# Interface edits in a minibinder against tRNA pseudouridine synthase A

The starting design was a 73-residue helical minibinder that lay against bacterial tRNA pseudouridine synthase A, mainly through its first two helices. All structures, and all gains, losses and neutral effects reported here, were computed rather than measured.

Target sequence: MKIKLVIHYDGTRFMGWQRQPGKLTIQGKIEDALYKLYHRNLKIYGASRTDAGVHAKGQVAHFIAPITGAPPKNLAHKINPYLPSDIRIRSAEKVADDFHARESARSKRYEYVILNHPHEISTSLHLWWVTHPLDIVPMNEACQYLLGSHDFSSFQSSGSHSPTPIREIFEAFWKREKDHVIFTIRGSGFLKFMVRNLVGTLTLVGQKKITPLDFKAILEKKNRSDAGATAPACGLTLIEICYA

Starting binder: EKKKLTEKQLEELKEIAREMAEAIKEAGGDGDELFEFFAEQLKFNLASQGLPPDEIEKVIKELRKTYDEVMKQ

The predicted pose of the binder on its target:
């Protein structure tokens, strides 16, 4: 029986989603919980591989449960007691046999949160604090150049195994809610560190260190060294995976 | 004038370091990579807030001491 999980996690204490020998990972903890529940080594398949320290509100995974008969009621409630408090299964439901958490996905949406305030110190592990004033108007002008299908090599970090740097962006914009400056981006998929590299470069636009046209030129040069520094992982949250 | 963490803020971070060490020990892990990654991200975030480098290094040293103490138990 194929089960779809919707997963919430604080990524602070994890070396990312992907299970690695000897590392604390989100996938590893969930697979260990499933072992405790079913006494089987069950593999889960995530829609997005989130990096170390990145959070999620709506990560999606699937697995094949060793269940015969009626679909389980309250399965999320049965898994959660075996998980640490920073990982929660929000829902668990039976899905069609041809569902695949990654391959069936039509889009993925991330948010990046910046606290833009000159005077407070925050130890929050869910935002990036930037003291230099950010102007979201030119940042949003720059985002218009991201829409559609492009070569995103300028925002790809080294060590990627992706066969192509081409991605499609459906939405990209900044909103200010008092001291919170929030980036939203929805796309078909993202290159290694791509969202954090975009944020790091767009903050240069917001600080007026480069113009929106300079940002467009960076995108077109297809050279990572021209882009800004990678923004910290703690500001990034995977919000949802869309299948419709 | 110099920015630094309050005692409450520092204690909150130390508790995270303790919890990391406890989770690593429970899993049978031996790597400090998670703590080092956490420390580097925290340094970057504190620097972005205007903490001077010497204050940042003091914070990291306290967290490492806390982490190491739990790992040795």
């Amino acid at each position: 029986m194929k089960i779809k999980l919707v997963i919430h996690y604080d990524g602070t204490r994890f070396m990312g989603w992907q299970r690695q020998p000897g590392k604390l990972t989100i996938q590893g903890k969930i697979e260990d919980a499933l072992y405790k529940l079913y006494h089987r080594n069950l593999k889960i398949y995530g829609a997005s591989r989130t990096d170390a320290g990145v959070h999620a509100k709506g990560q999606v995974a699937h697995f094949i449960a060793p269940i015969t008969g009626a679909p389980p009621k309250n399965l999320a409630h049965k898994i959660n007691p075996y998980l640490p408090s920073d990982i929660r299964i929000r829902s668990a439901e039976k899905v069609a046999d041809d569902f695949h958490a990654r391959e069936s996905a039509r889009s993925k949406r991330y948010e990046y949160v910046i606290l833009n305030h000159p005077h407070e110190i925050s130890t929050s592990l869910h935002l990036w604090w930037v003291t230099h004033p950010l102007d979201i108007v030119p940042m949003n002008e720059a985002c218009q150049y991201l829409l559609g299908s492009h070569d995103f090599s300028s925002f790809q970090s080294s060590g990627s195994h992706s066969p192509t740097p081409i991605r499609e962006i459906f939405e990209a914009f900044w909103k200010r809610e008092k001291d919170h400056v929030i980036f939203t981006i929805r796309g078909s998929g993202f290159l290694k560190f791509m969202v954090r590299n975009l944020v790091g470069t767009l903050t240069l636009v917001g600080q007026k260190k480069i113009t929106p046209l300079d940002f467009k030129a960076i995108l077109e040069k297809k050279n990572r060294s021209d882009a800004g520094a990678t923004a910290p992982a703690c500001g990034l949250t995977l919000i949802e995976i869309c299948y419709a | 004038e110099k920015k630094k963490l309050t005692e409450k803020q520092l204690e909150e971070l130390k508790e995270i370091a303790r919890e990391m060490a406890e989770a690593i020990k429970e899993a049978g892990g031996d790597g400090d990579e998670l703590f080092e990654f956490f420390a580097e991200q925290l340094k970057f975030n504190l620097a972005s807030q205007g903490l001077p480098p010497d204050e940042i290094e003091k914070v990291i040293k306290e967290l490492r001491k806390t982490y190491d103490e739990v790992m040795k138990q």

Binder helix 1 touched target Ile121, Thr123, Leu125 and Leu24. Helix 2 ran from target Arg13–Met15 and Lys23 to Trp128, Trp129, Pro232 and Ala233. Each variant was built on the running best, initially this design.

## p.Phe44Ala+p.Asn45Gln

With these edits in place, the binder was predicted to bind about equally well, and neither was kept. Ala44 gave up the phenylalanine's packing on target Trp128 and Pro232. Gln45 packed on target Trp128 and Trp129 but lacked the asparagine's hydrogen bonds to the target backbone. These contacts were apparently dispensable or compensated.

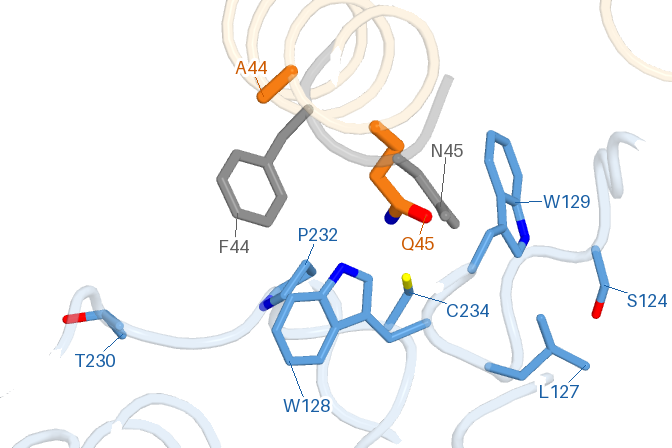
Binder p.Phe44Ala and p.Asn45Gln near target Trp128, Trp129 and Pro232, with old side chains gray, new ones orange and target residues blue. Only one of the repeated predictions is pictured each time, with dashes for its possible hydrogen bonds; the text goes by what most predictions agree on, which may be fewer bonds.

## p.Glu33Ile+p.Tyr67Phe

This variant underperformed the running best in prediction and could not be placed reliably. Binder Glu33 had packed on target Met15 and formed a salt bridge with Lys23, which isoleucine cannot do. Binder Tyr67, in helix 3, had no persistent target contact, although an effect on the fold remained possible.

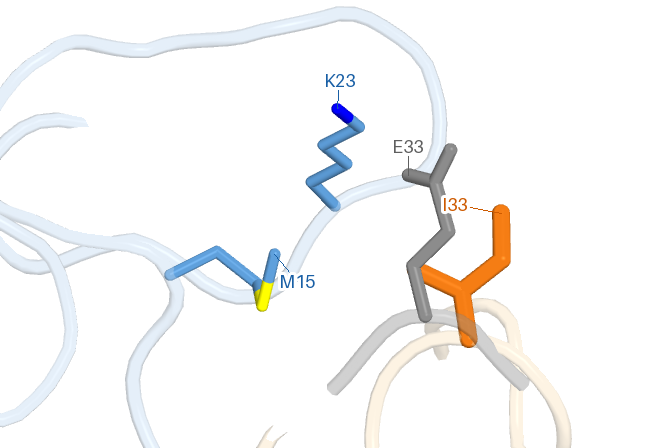
Binder p.Glu33Ile with target Met15 and Lys23.

## p.Gln9Pro+p.Glu19Leu

Compared with the running best, this binder showed a predicted loss of affinity, and its placement was uncertain. Binder Gln9 had hydrogen-bonded to the backbone of target Ile121 and packed on Thr123, while Glu19 only grazed target Arg13. Proline cannot donate that bond and may also have distorted helix 1.

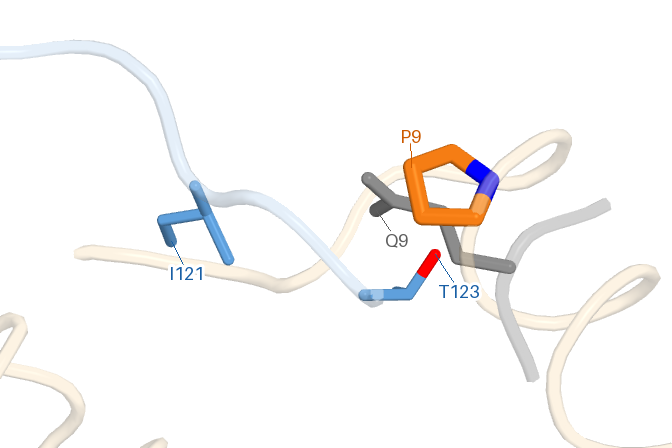
Binder p.Gln9Pro with target Ile121 and Thr123.

## p.Ala27Ile+p.Leu46Phe

The prediction for this pair was better binding, and it became the running best. Binder Ala27 had scarcely reached target Leu24, whereas Ile27 packed on both Lys23 and Leu24. Phe46 reached target Thr123, where leucine had made no lasting contact. Both larger side chains plausibly buried more surface, and binder Glu26 also gained a salt bridge with target Lys29.

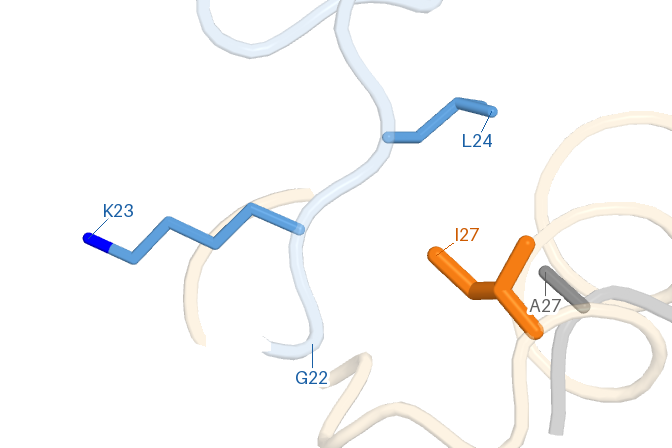
Binder p.Ala27Ile with target Gly22, Lys23 and Leu24.

## p.Gln9Asp+p.Gln41Tyr

Incorporating these edits reduced predicted affinity, and both were dropped. Asp9 still packed on target Thr123 but lost the hydrogen bond to the Ile121 backbone. Tyr41 exchanged a hydrogen bond to the backbone of target Ala233 for packing on Leu125 and Cys234. The added packing apparently did not offset the lost bonds and the diminished contacts of binder Leu13 and Leu34.

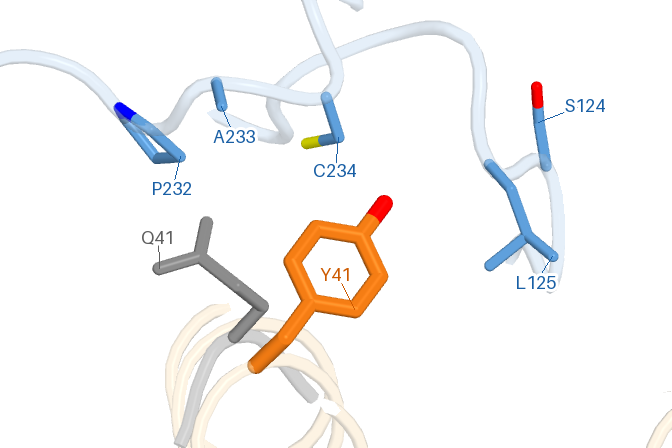
Binder p.Gln41Tyr with target Leu125, Ala233 and Cys234.

## p.Leu34Phe+p.Phe46Leu

With these edits, the modelled binder bound worse. Binder Leu34 had packed on target Arg13, Phe14, Met15 and Leu24, and the bulkier Phe34 no longer met Phe14. Restoring Leu46 removed the contact with target Thr123. Either change could have been responsible.

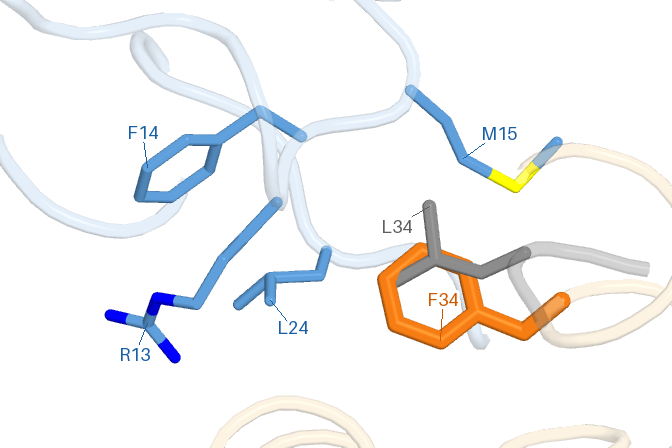
Binder p.Leu34Phe with target Arg13, Phe14, Met15 and Leu24.

## p.Ile27His+p.Gln49Leu

The binder bearing this pair was predicted to underperform the running best, and no reliable pose emerged. Binder Ile27 had packed on target Lys23 and Leu24, a patch perhaps less suited to polar histidine. Gln49 had contacted target Ile121, Ser122 and Trp129, hydrogen-bonding to the Ser122 backbone. The two effects could not be separated.

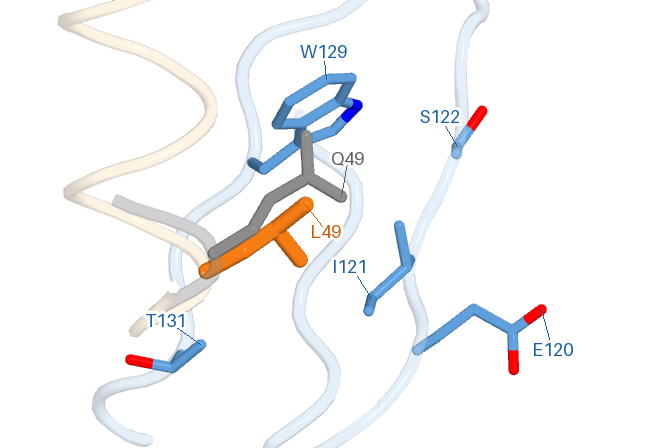
Binder p.Gln49Leu with target Ile121, Ser122 and Trp129.

## p.Glu12Met+p.Ile24Val

Relative to the running best, predicted affinity was essentially unchanged, and the edits were not kept. Met12 packed on target Thr123, which glutamate had only brushed, while Val24 lost the isoleucine's marginal contact with target Leu24. Both positions appeared peripheral.

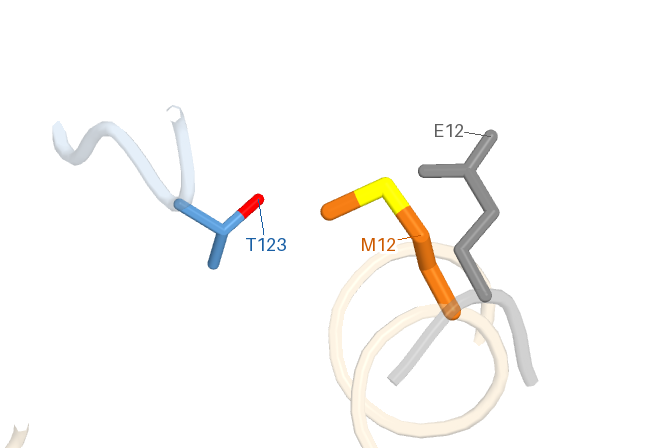
Binder p.Glu12Met with target Thr123.

## p.Phe44Val+p.Asn45Leu

The prediction here was better binding, and both edits were carried forward. In the running best, binder Asn45 had only skimmed the target, whereas Leu45 packed on target Trp128, Pro232 and Cys234. Val44 left Trp128 and just reached Pro232. Leucine plausibly suited this nonpolar surface better than an amide, perhaps helped by its smaller neighbor.

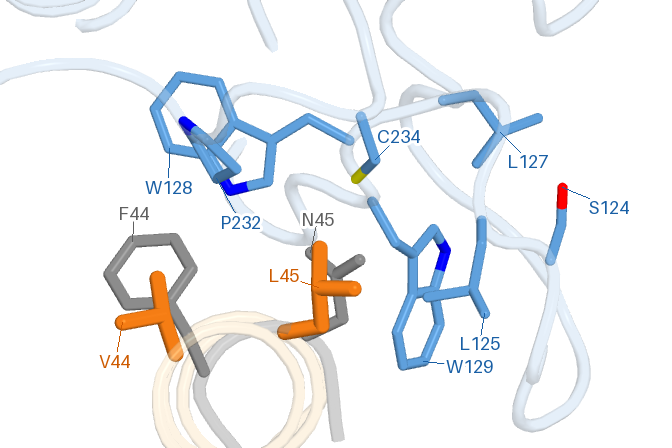
Binder p.Phe44Val and p.Asn45Leu with target Trp128, Pro232 and Cys234.

## p.Leu5Met+p.Ser48Ala

Incorporating these edits sharply reduced predicted affinity. Met5 packed on target Thr123 as leucine had. Binder Ser48 had hydrogen-bonded to the backbone of target Trp129 and, through its own backbone, to Thr131, but Ala48 hardly touched either. Loss of the hydroxyl was the likelier cause, though it was not tested alone.

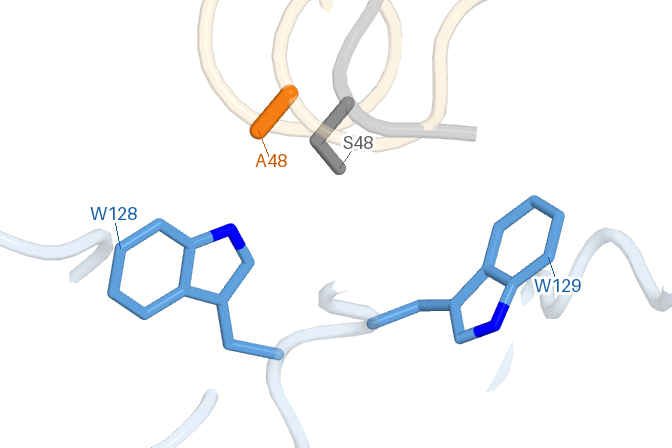
Binder p.Ser48Ala with target Trp128 and Trp129.

## p.Leu45Gly+p.Phe46Ile

With this pair in place, the binder was expected to bind far worse. Gly45 abandoned the leucine's packing on target Trp128, Pro232 and Cys234, merely grazing Trp129, and Ile46 lost target Thr123. Glycine probably left a gap and may have loosened helix 2.

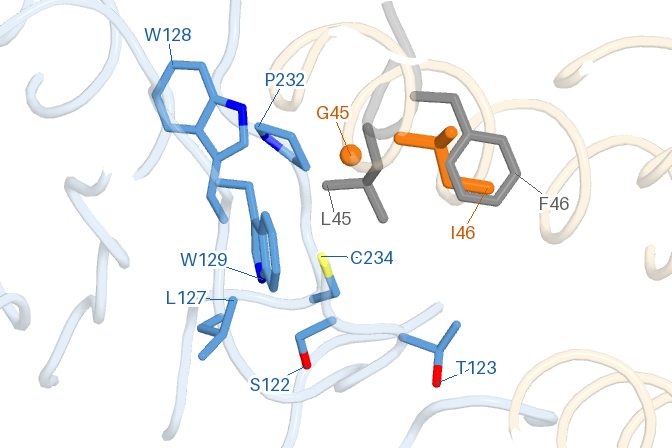
Binder p.Leu45Gly and p.Phe46Ile with target Thr123, Trp128, Pro232 and Cys234.

## p.Gln9Arg+p.Leu13Asp

This variant fell far below the running best in prediction and had no dependable pose. Binder Gln9 and Leu13 had both packed on target Thr123, with Gln9 also bonded to the Ile121 backbone. Charged side chains may have been costly to bury there.

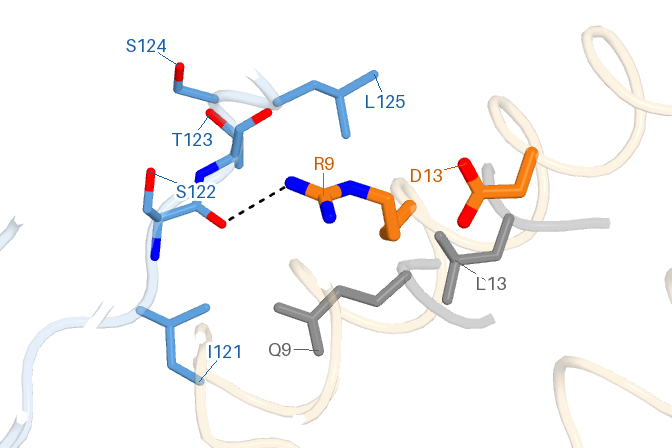
Binder p.Gln9Arg and p.Leu13Asp with target Ile121 and Thr123.

## p.Ala23Gly

Compared with the running best, this binder showed a predicted gain in affinity and replaced it. Binder Ala23 had packed on target Leu24, whereas Gly23 only brushed Leu24 and Arg13. Elsewhere, binder Ile16, Ile27 and Gln41 gained packing on target Thr12, Gly22 and Cys234, respectively. Removing the methyl group may have let the binder settle closer.

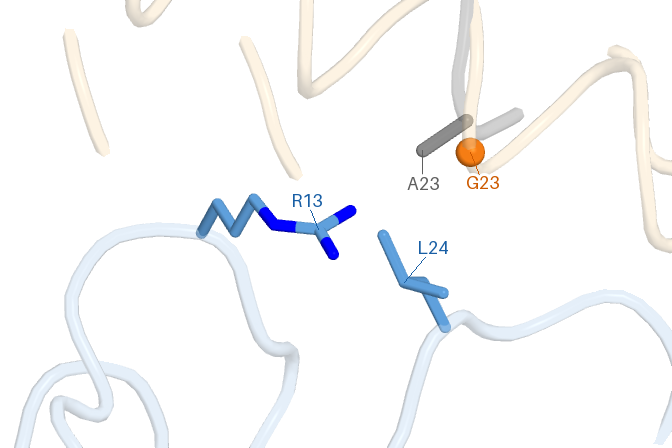
Binder p.Ala23Gly with target Arg13 and Leu24.

## p.Leu13Arg+p.Leu34Ala

The prediction for these edits was much worse binding. Arg13 of the binder made only glancing contact with target Thr123, on which leucine had packed. Ala34 retained target Met15 but lost Arg13, Phe14 and Leu24. Binder Gln9 also lost its bond to the target Ile121 backbone, bonding to Glu120 instead. Both helices thus appeared to lose nonpolar anchoring.

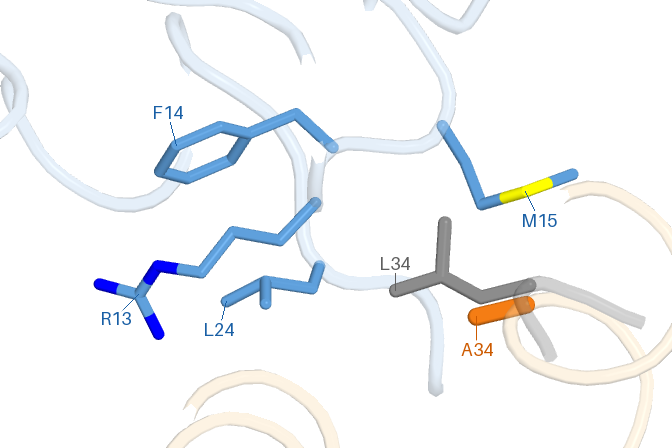
Binder p.Leu34Ala with target Arg13, Phe14, Met15 and Leu24.

## p.Gln41Glu+p.Gln49Val

Incorporating this pair raised predicted affinity, and it became the running best. Glu41 preserved the glutamine's hydrogen bonds to the backbone of target Ala233 and Cys234 and added a salt bridge with Arg196. Val49 gave up the bond to the target Ser122 backbone but packed on Ile121, Trp129 and Thr131. Charge pairing and compact packing may both have helped. Binder Phe46 left target Thr123 and now lay against Trp129.

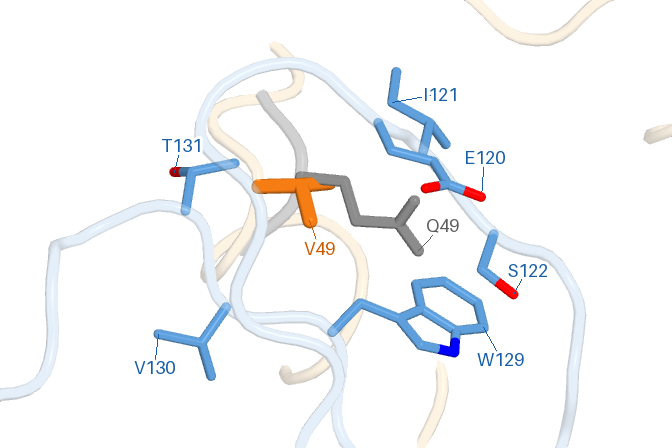
Binder p.Gln49Val with target Ile121, Ser122, Trp129 and Thr131.

## p.Leu34Pro+p.Phe46Met

With these edits, the modelled binder bound far worse. Pro34 kept target Met15 but lost the leucine's packing on Arg13 and Phe14, and it may have bent helix 2. Met46 scarcely met target Trp129, where phenylalanine had offered an aromatic partner.

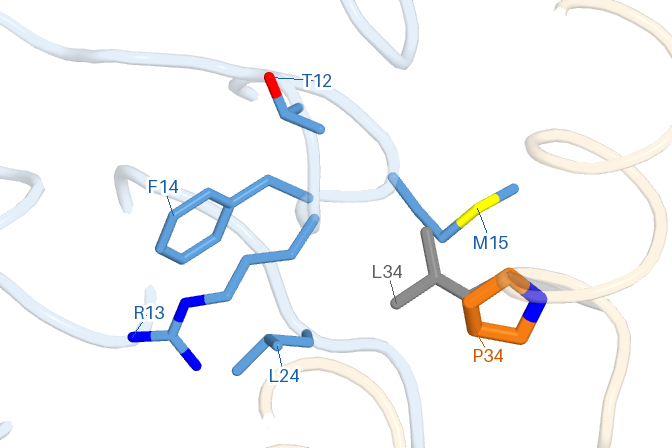
Binder p.Leu34Pro with target Arg13, Phe14 and Met15.

## p.Glu19Gln

The binder bearing this edit performed like the running best in prediction and was not kept. Binder Glu19 had packed on target Arg13 and formed a salt bridge with it, whereas neutral Gln19 only grazed it. That bridge evidently contributed little, perhaps because water competed for it.

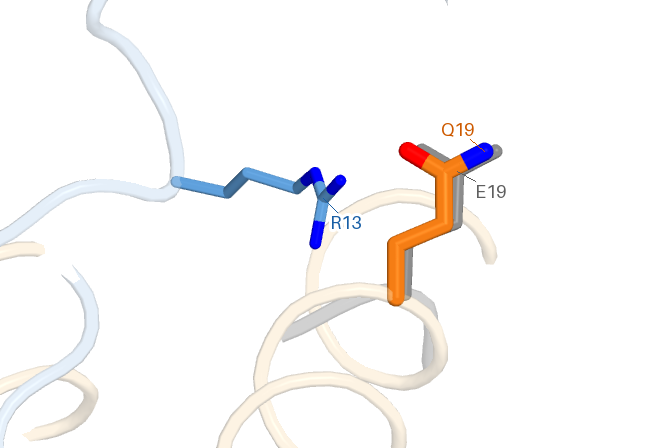
Binder p.Glu19Gln with target Arg13.

## p.Ile16Asp+p.Leu45Ile

Against the running best, this binder showed a large predicted loss of affinity and could not be placed with confidence. Binder Ile16 had packed on target Leu125, a poor partner for aspartate. Leu45 had fitted against target Trp128, Trp129, Pro232 and Cys234, where β-branched isoleucine may fit differently. Neither edit was tested alone.

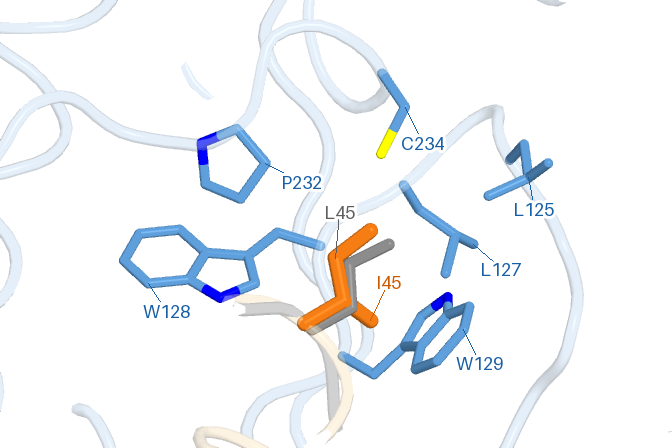
Binder p.Leu45Ile, laid onto the earlier design's pose, with target Trp128, Trp129, Pro232 and Cys234.

## Final design

The best design carried p.Ala23Gly+p.Ala27Ile+p.Gln41Glu+p.Phe44Val+p.Asn45Leu+p.Leu46Phe+p.Gln49Val. It was predicted to bind far better than the starting design, with a confidently modelled interface.

Final binder: EKKKLTEKQLEELKEIAREMAEGIKEIGGDGDELFEFFAEELKVLFASVGLPPDEIEKVIKELRKTYDEVMKQ

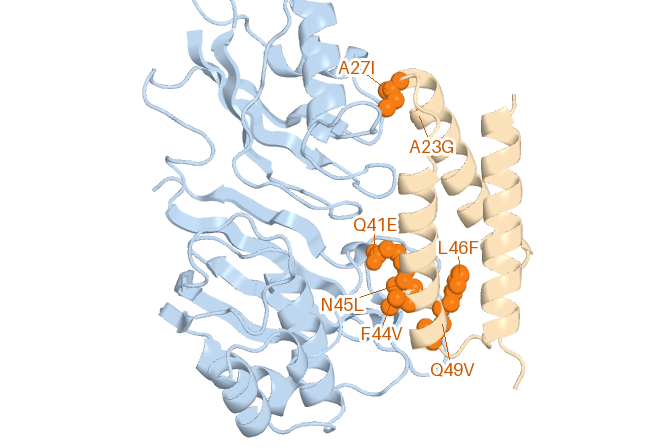
The final complex, with the target pale blue, the binder pale orange and side chains differing from the start as orange spheres.

## What the target wants from a binder

The predictions favored nonpolar side chains across the interface, although most evidence came from paired edits. On helix 2, these were binder Leu34 against target Arg13–Met15, and Val44, Leu45, Phe46 and Val49 around target Trp128, Trp129 and Pro232. On helix 1, they were Leu13, Ile16 and Ile27 against target Thr123, Leu125 and Leu24. Glycine at binder position 23 was the only improvement isolated by a single edit.

The favored polar residues were binder Gln9 at the target Ile121 backbone, Glu33 beside target Lys23, Glu41 between target Arg196 and the Ala233–Cys234 backbone, and Ser48 at target Trp128 and Thr131. Binder positions 12, 19 and 24 tolerated the changes tried.

The predictions disfavored variants with charge at binder positions 9, 13 or 16, proline within the contacting helices, alanine at 48, or any tested replacement of Leu34, Leu45 or Phe46.